Swapping residues in a minibinder against a cupin domain protein

The starting design is a 78-residue minibinder that lays its first strand alongside a strand of its target, a cupin type-2 domain-containing protein from Novosphingobium endophyticum. All structures and outcomes here are predicted by computer, and none has been checked by experiment.

Target: MPRSDALDFPRGGIQARYIELPKDELLAVYLQQGIPGHDAQGFHRTGTLDLVLLLEGRLRLLLDEGEVVLEPGDVVVQRDTNHAWRAGDDPARCFVVVSRPEDLP

Starting design: LRVPAKEAREDLLVLKGRGGRFTPEEAAELVEALRRAGFDAYVAESEREAEEVLREAEEREEEAFVIRPGNIYLVVAQ

A model of the two together, with the target as the first chain:
Amino acid sequence: MPRSDALDFPRGGIQARYIELPKDELLAVYLQQGIPGHDAQGFHRTGTLDLVLLLEGRLRLLLDEGEVVLEPGDVVVQRDTNHAWRAGDDPARCFVVVSRPEDLP
Amino acid sequence: LRVPAKEAREDLLVLKGRGGRFTPEEAAELVEALRRAGFDAYVAESEREAEEVLREAEEREEEAFVIRPGNIYLVVAQ
């Protein structure tokens, strides 16, 4: 995944960006190479409050227990979850806002 | 908020946007969720208004973003 653990900003900080999540075939290649902070299945936990707006594509949010299927226009707000993303057959495009609240690790 | 009938966890909230088209009520919920997360957010009346906000934010050296999820101009600032 081109997206790294570049949450390199102060506590209480906030970042927003457009991102593209790779389709599963490409994600598998990145995971084989290793992605910092992620396990072999692509799960990671960032200590952040995340807002993810799906703009294009289809996206599965995998969690320790279950998953959520997202379609364009759907919004996830999640707080320090252990999670993985799966875009399926095509890349997904998102607007993502990430916050580092003072009360998270 | 449009959360499954039985909320499964406190660390996760999902709003379904019905294929990217927001009703006024859904847009208000999204704005409220952004504000609760700590953003200065609102729905602009036009692209010109949204562009004006971006220009003003740049002048103040503040980060602001305009996105168009379907049928709305959403302005998000820090």

Binder residues D11, L13 and L15 form backbone hydrogen bonds with target R79, V77 and V75, while binder K16 makes a salt bridge to target D74. Binder L34, F39, F65 and I67 cover a hydrophobic target surface that includes I14, L51, F95 and V97. Each round makes swaps in the reference, the best binder so far, which is initially the starting design.

Problem 1. What follows from V to I at position 14, K to V at 16, F to M at 22 and F to R at 39?

Solution. The variant scores far below the reference, and no reliable complex is predicted. Valine cannot keep the salt bridge to target D74, and arginine brings a charge to where phenylalanine covered target I14 and V97. Either could hurt, but the swaps are not tested separately.

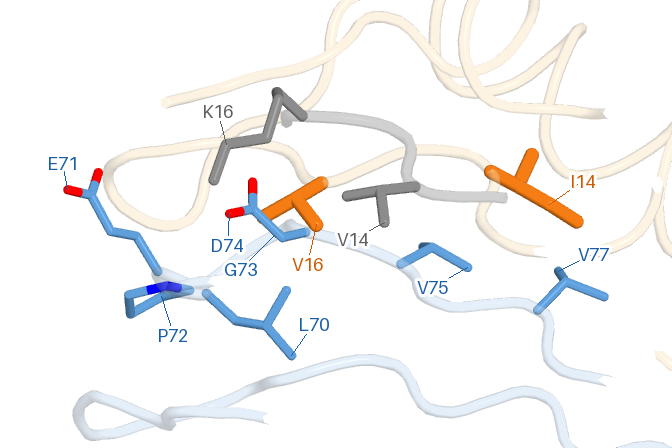
K to V at 16 and V to I at 14, overlaid on the earlier pose near target D74 and V75, with old side chains gray, new ones orange and target residues blue. Throughout, dashed lines are the polar contacts of just the one model drawn; some don't hold up in repeat predictions, and the text doesn't count them.

Problem 2. How does the binder fare with L to E at position 13 and F to L at 39?

Solution. It scores above the reference and takes its place. Binder E13 keeps the bond to target V77, which uses only backbone atoms, and L39 still rests on target I14 and V97. Binder F65 gains target R17 while binder L30 leaves target V75, so the contacts offer no clear cause.

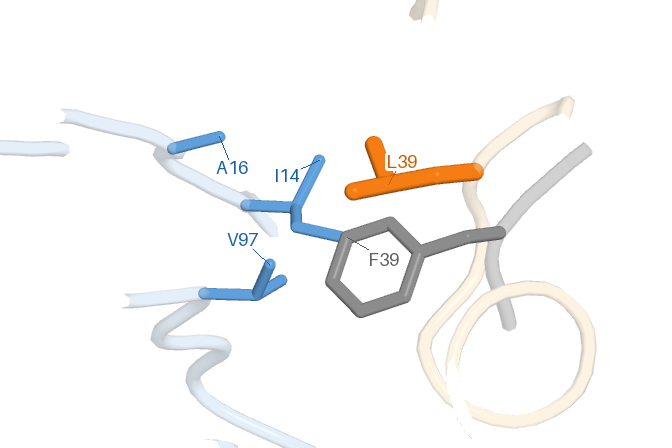
F to L at 39, with target I14, A16 and V97.

Problem 3. What about K to P at position 16 with F to D at 65?

Solution. This pair scores below the reference. Proline loses the salt bridge to target D74 and the hydrogen bond to the backbone of target V69. Binder F65 lay against target A16, R17, Y18 and F95, whereas the small, charged aspartate only grazes F95. Both losses probably matter.

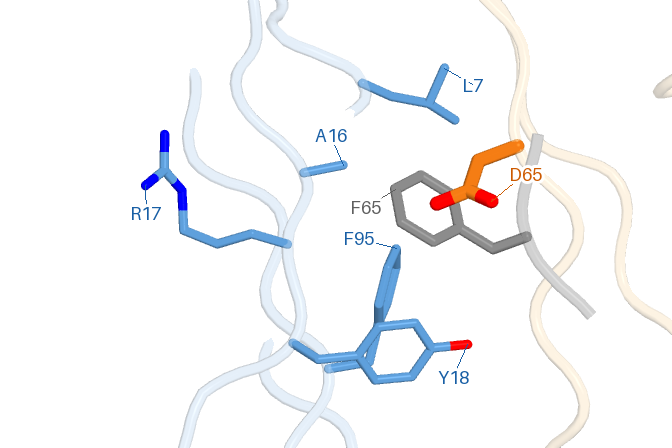
F to D at 65, with target A16, R17, Y18 and F95.

Problem 4. Where do L to D at position 34 and I to M at 67 leave the design?

Solution. It scores far below the reference, with no dependable placement on the target. Binder L34 reached from the helix to target L51, and I67 met target L55 and F95. Methionine remains hydrophobic, so burying aspartate's charge is the likelier problem.

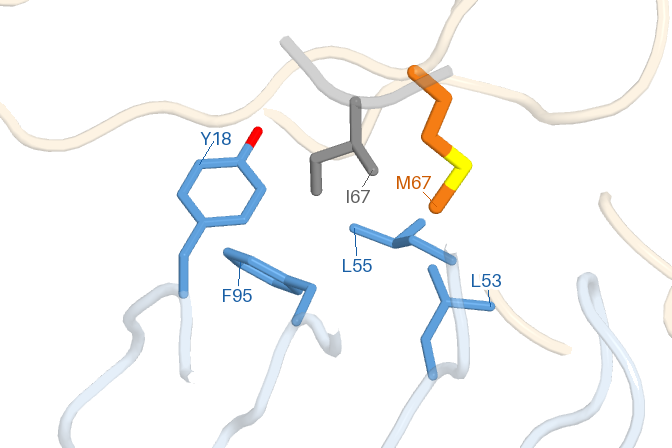
I to M at 67, overlaid on the earlier pose near target Y18, L53, L55 and F95.

Problem 5. What is the effect of two loop swaps, D to F at position 11 and R to I at 18?

Solution. The design scores far below the reference, and its pose is uncertain. Binder D11 paired with target R79 and touched T81, while binder R18 brushed target D74. These loop sites may suit polar side chains, though the contacts do not explain so large a drop.

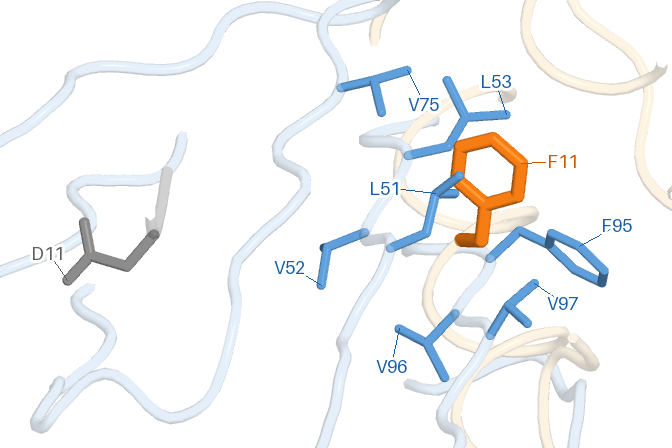
D to F at 11, overlaid on the earlier pose, with target L51, V75 and F95.

Problem 6. What happens at the chain ends with L to I at position 1 and Q to M at 78?

Solution. The variant scores about level with the reference, which stays. Position 1 has no lasting contact either way. Methionine extends the binder's contact from target I14 to Q15 and A16, but touching more residues brings no evident benefit.

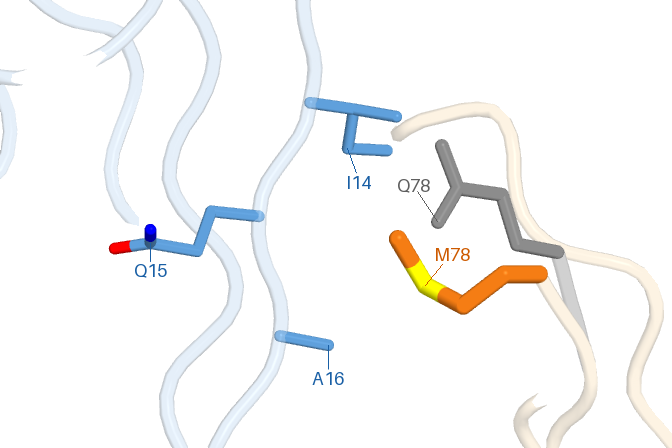
Q to M at 78, with target I14, Q15 and A16.

Problem 7. How do L to E at position 1 and R to Q at 2 compare?

Solution. Together they score below the reference. Neither position holds on to the target before or after, so direct contacts do not explain the result.

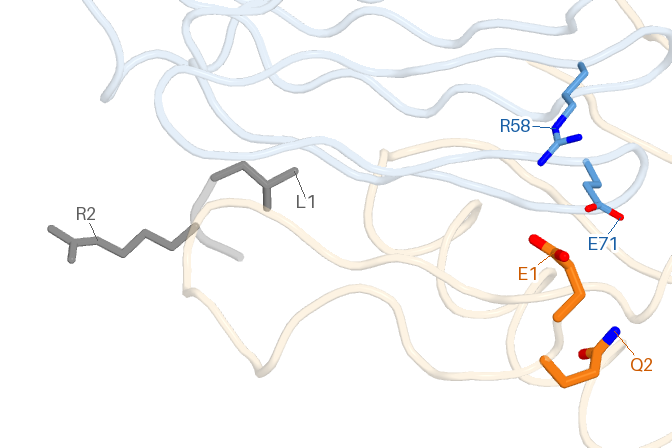
L to E at 1 and R to Q at 2, with the old binder overlaid on the new pose and target R58 and E71.

Problem 8. What comes of A to V at position 8, E to L at 13, L to F at 39 and Q to R at 78?

Solution. The combination scores below the reference. The binder shifts, putting F39 against target L49, D50, L51 and V97, and R78 bonds to the backbone of target G12. Position 13 keeps its backbone bond and position 8 stays free. Lost contacts with target P72, G73 and V75 may outweigh the gains here.

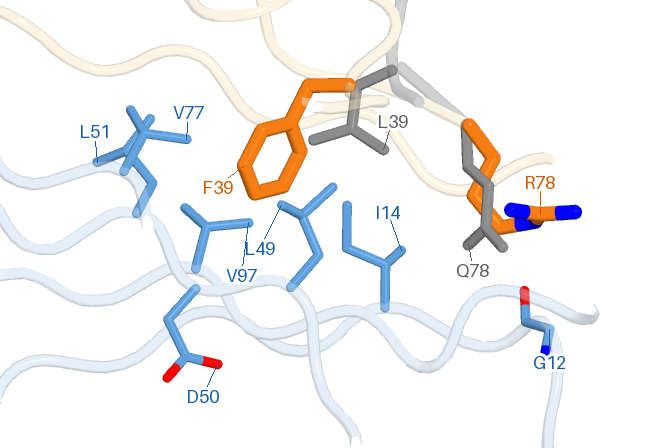
L to F at 39 and Q to R at 78, with the old binder overlaid on the new pose near target G12, I14, L49 and L51.

Problem 9. What does V to L at position 3 do alongside F to D at 65?

Solution. The variant scores below the reference. Position 3 stays off the interface, while D65 retains none of phenylalanine's packing on target A16, R17, Y18 and F95. Taken with round 3, this suggests that the patch needs a large, mostly nonpolar partner.

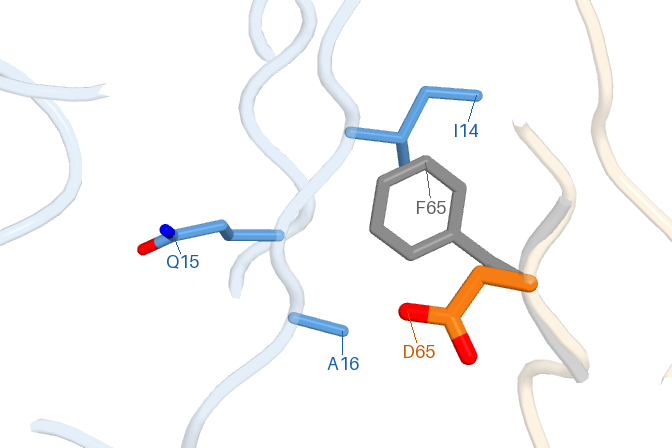
F to D at 65, with the old binder overlaid on the new pose near target I14, Q15 and A16.

Problem 10. How does the design respond to L to M at position 1 and L to N at 12?

Solution. It scores far below the reference and cannot be placed with confidence. Position 1 had no stable contact, whereas binder L12 leaned on target Q78 from the pairing strand. Asparagine is polar and a poorer strand former, so it may unsettle that pairing.

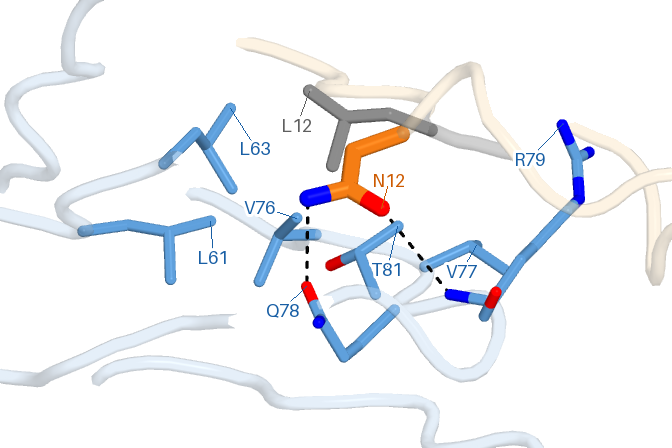
L to N at 12, with target L61, L63, V76 and Q78.

Problem 11. What results from D to L at position 11, L to R at 15, F to L at 65 and Q to S at 78?

Solution. This round scores far below the reference, yielding no trustworthy pose. All four original residues touched the target. Arginine puts a charge where leucine packed against target V75, and leucine at 65 removes the ring beside target Y18 and F95. The blame cannot be divided among the swaps.

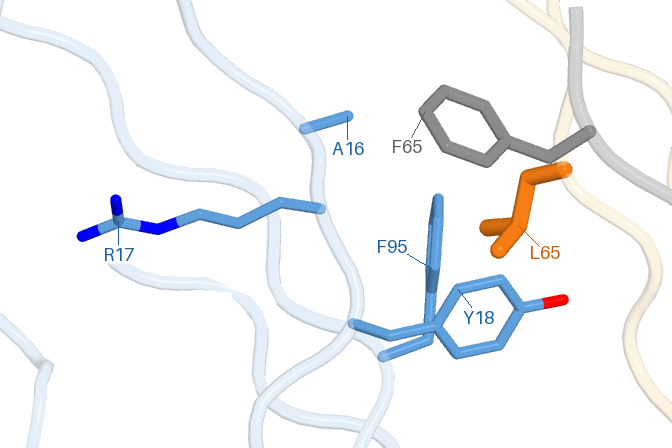
F to L at 65, overlaid on the earlier pose near target A16, R17, Y18 and F95.

Problem 12. What about R to N at position 2, E to R at 13, A to I at 33 and L to M at 74?

Solution. The set scores below the reference. Binder R13 keeps the backbone bond to target V77, I33 settles onto target L51, and N2 and M74 make no lasting contact. Binder I67 and P69 lose target L55 and L53, respectively, which may contribute to the decline.

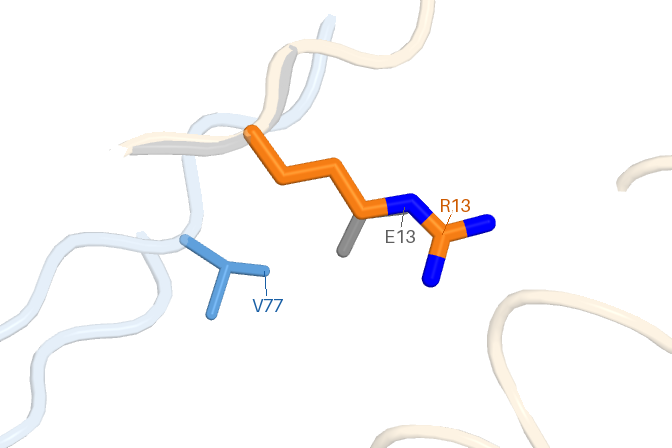
E to R at 13, with target V77.

Problem 13. How do E to L at position 13, F to Y at 65, I to V at 67 and Q to R at 78 turn out?

Solution. They score roughly even with the reference, which is retained. In a shifted pose, binder Y65 meets target I14 and A16, V67 keeps target F95, and L13 still pairs with target V77. A new bond from binder R78 to target G12 may help offset contacts lost at target P72 and G73.

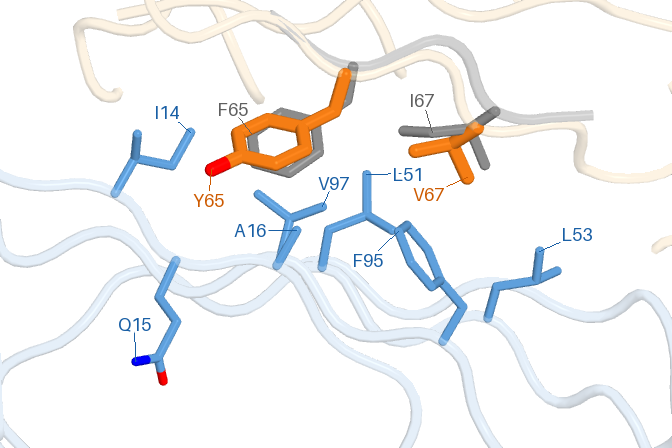
F to Y at 65 and I to V at 67, with the old binder overlaid on the new pose near target I14, A16 and F95.

Problem 14. What follows from K to R at position 16 and P to I at 69?

Solution. The variant scores above the reference, and both swaps carry forward. Arginine stays positive, preserving the salt bridge to target D74 and the bond to target V69. Isoleucine trades proline's contact with target L53 for L55, P72 and G73, and generally suits a strand better. Either swap could supply the gain.

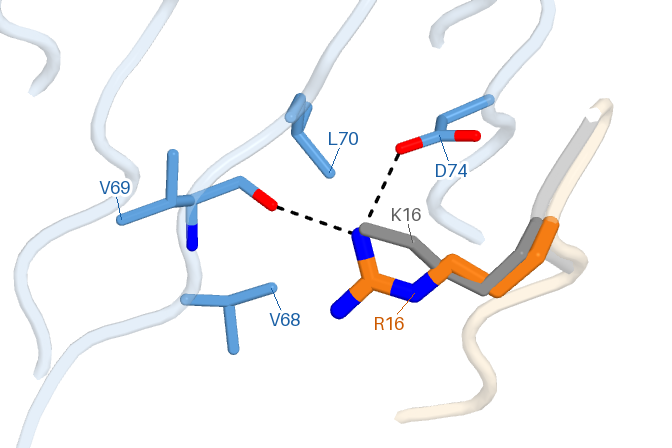
K to R at 16, with target V68, V69, L70 and D74.

Problem 15. What happens with D to E at position 11, E to L at 13, G to S at 19 and A to T at 33?

Solution. The design scores far below the reference. Binder E11 loses the backbone bond to target R79, and S19 loses glycine's backbone bond to target P72. Binder L13 and T33 add packing on target V77, apparently too little to compensate. Even modest swaps may distort loops that position backbone bonds.

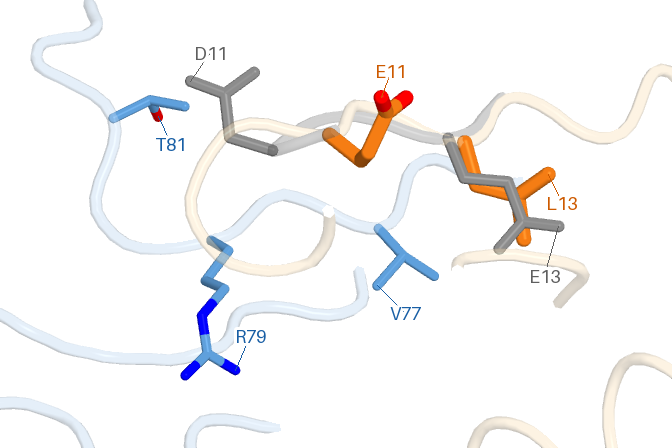
D to E at 11 and E to L at 13, with target V77, R79 and T81.

Problem 16. Where do L to F at position 39, E to Q at 63, I to V at 67 and A to G at 77 lead?

Solution. This variant scores above the reference and replaces it. The binder shifts, and F39 spreads over target I14, L49, D50, L51 and S99. Binder Q63 gains target I14, G77 skims it, and V67 keeps only target F95. The backbone of binder A37 now bonds to target R79, though packing on target G73 and V75 is lost. The ring's broader coverage may help, but F39 also appears in round 8, so any benefit seems to depend on the accompanying residues.

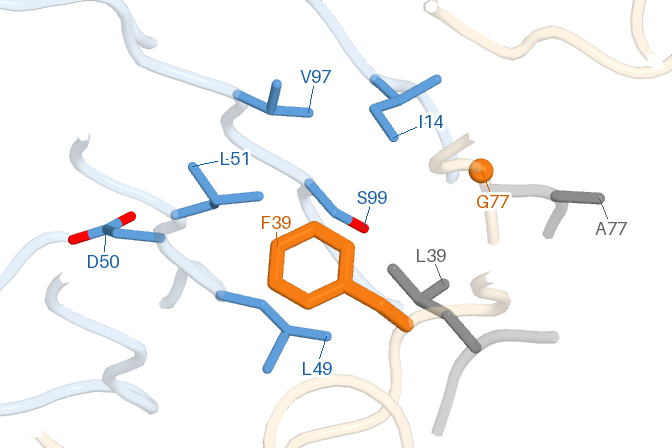
L to F at 39 and A to G at 77, with the old binder overlaid on the new pose near target I14, L49, L51 and S99.

Problem 17. What is the effect of A to L at position 33, L to P at 34, A to F at 37 and L to K at 74?

Solution. The result scores far below the reference, and no convincing complex emerges. Proline replaces a leucine that covered target L51 and V77, and probably disrupts the helix. Added bulk at 33 and 37, near target V77 and R79, or lysine's charge near target L51 could also hurt.

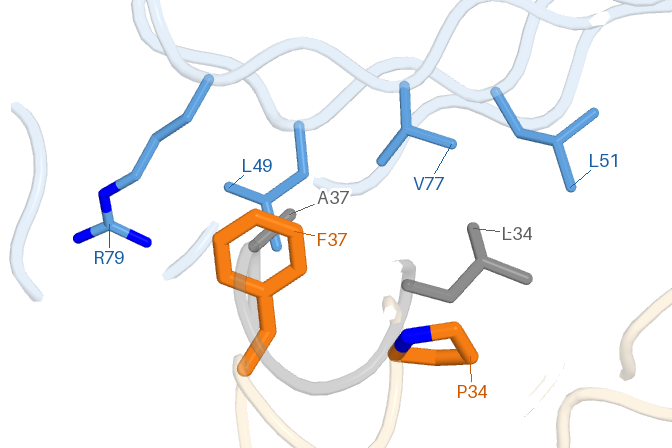
A to F at 37 and L to P at 34, overlaid on the earlier pose near target L49, L51, V77 and R79.

The best design is that of round 16, which scores far above the start and has a confidently predicted interface. It carries E13, R16, Q63, V67, I69 and G77, with position 39 back at its original phenylalanine.

Final design: LRVPAKEAREDLEVLRGRGGRFTPEEAAELVEALRRAGFDAYVAESEREAEEVLREAEEREEQAFVVRIGNIYLVVGQ

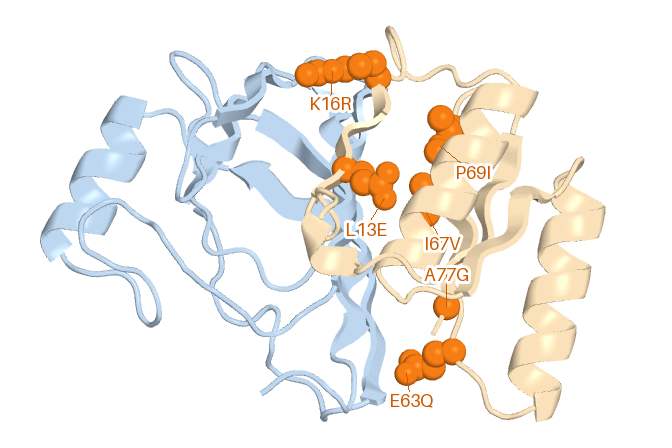
The whole final complex, with the target pale blue, the binder pale orange and side chains that differ from the start as orange spheres.

The predictions favor a binder whose backbone at positions 11, 13 and 15 pairs with target R79, V77 and V75. The best design supports this with aspartate at 11, glutamate at 13, hydrophobic residues at 12, 14 and 15, and a positive side chain at 16 for target D74. They also favor nonpolar cover beside that strand: leucine at 34 for target L51 and V77, phenylalanine or leucine at 39 near target I14, an aromatic ring at 65 over target A16, and valine or isoleucine at 67 against target F95.

Because every round combines swaps, the cautions are inferences. The predictions disfavor charges at binder positions 15, 34, 39 and 65, proline in the helix or pairing strand, loss of the salt bridge, and changes that disturb the backbone around positions 11, 12 and 19.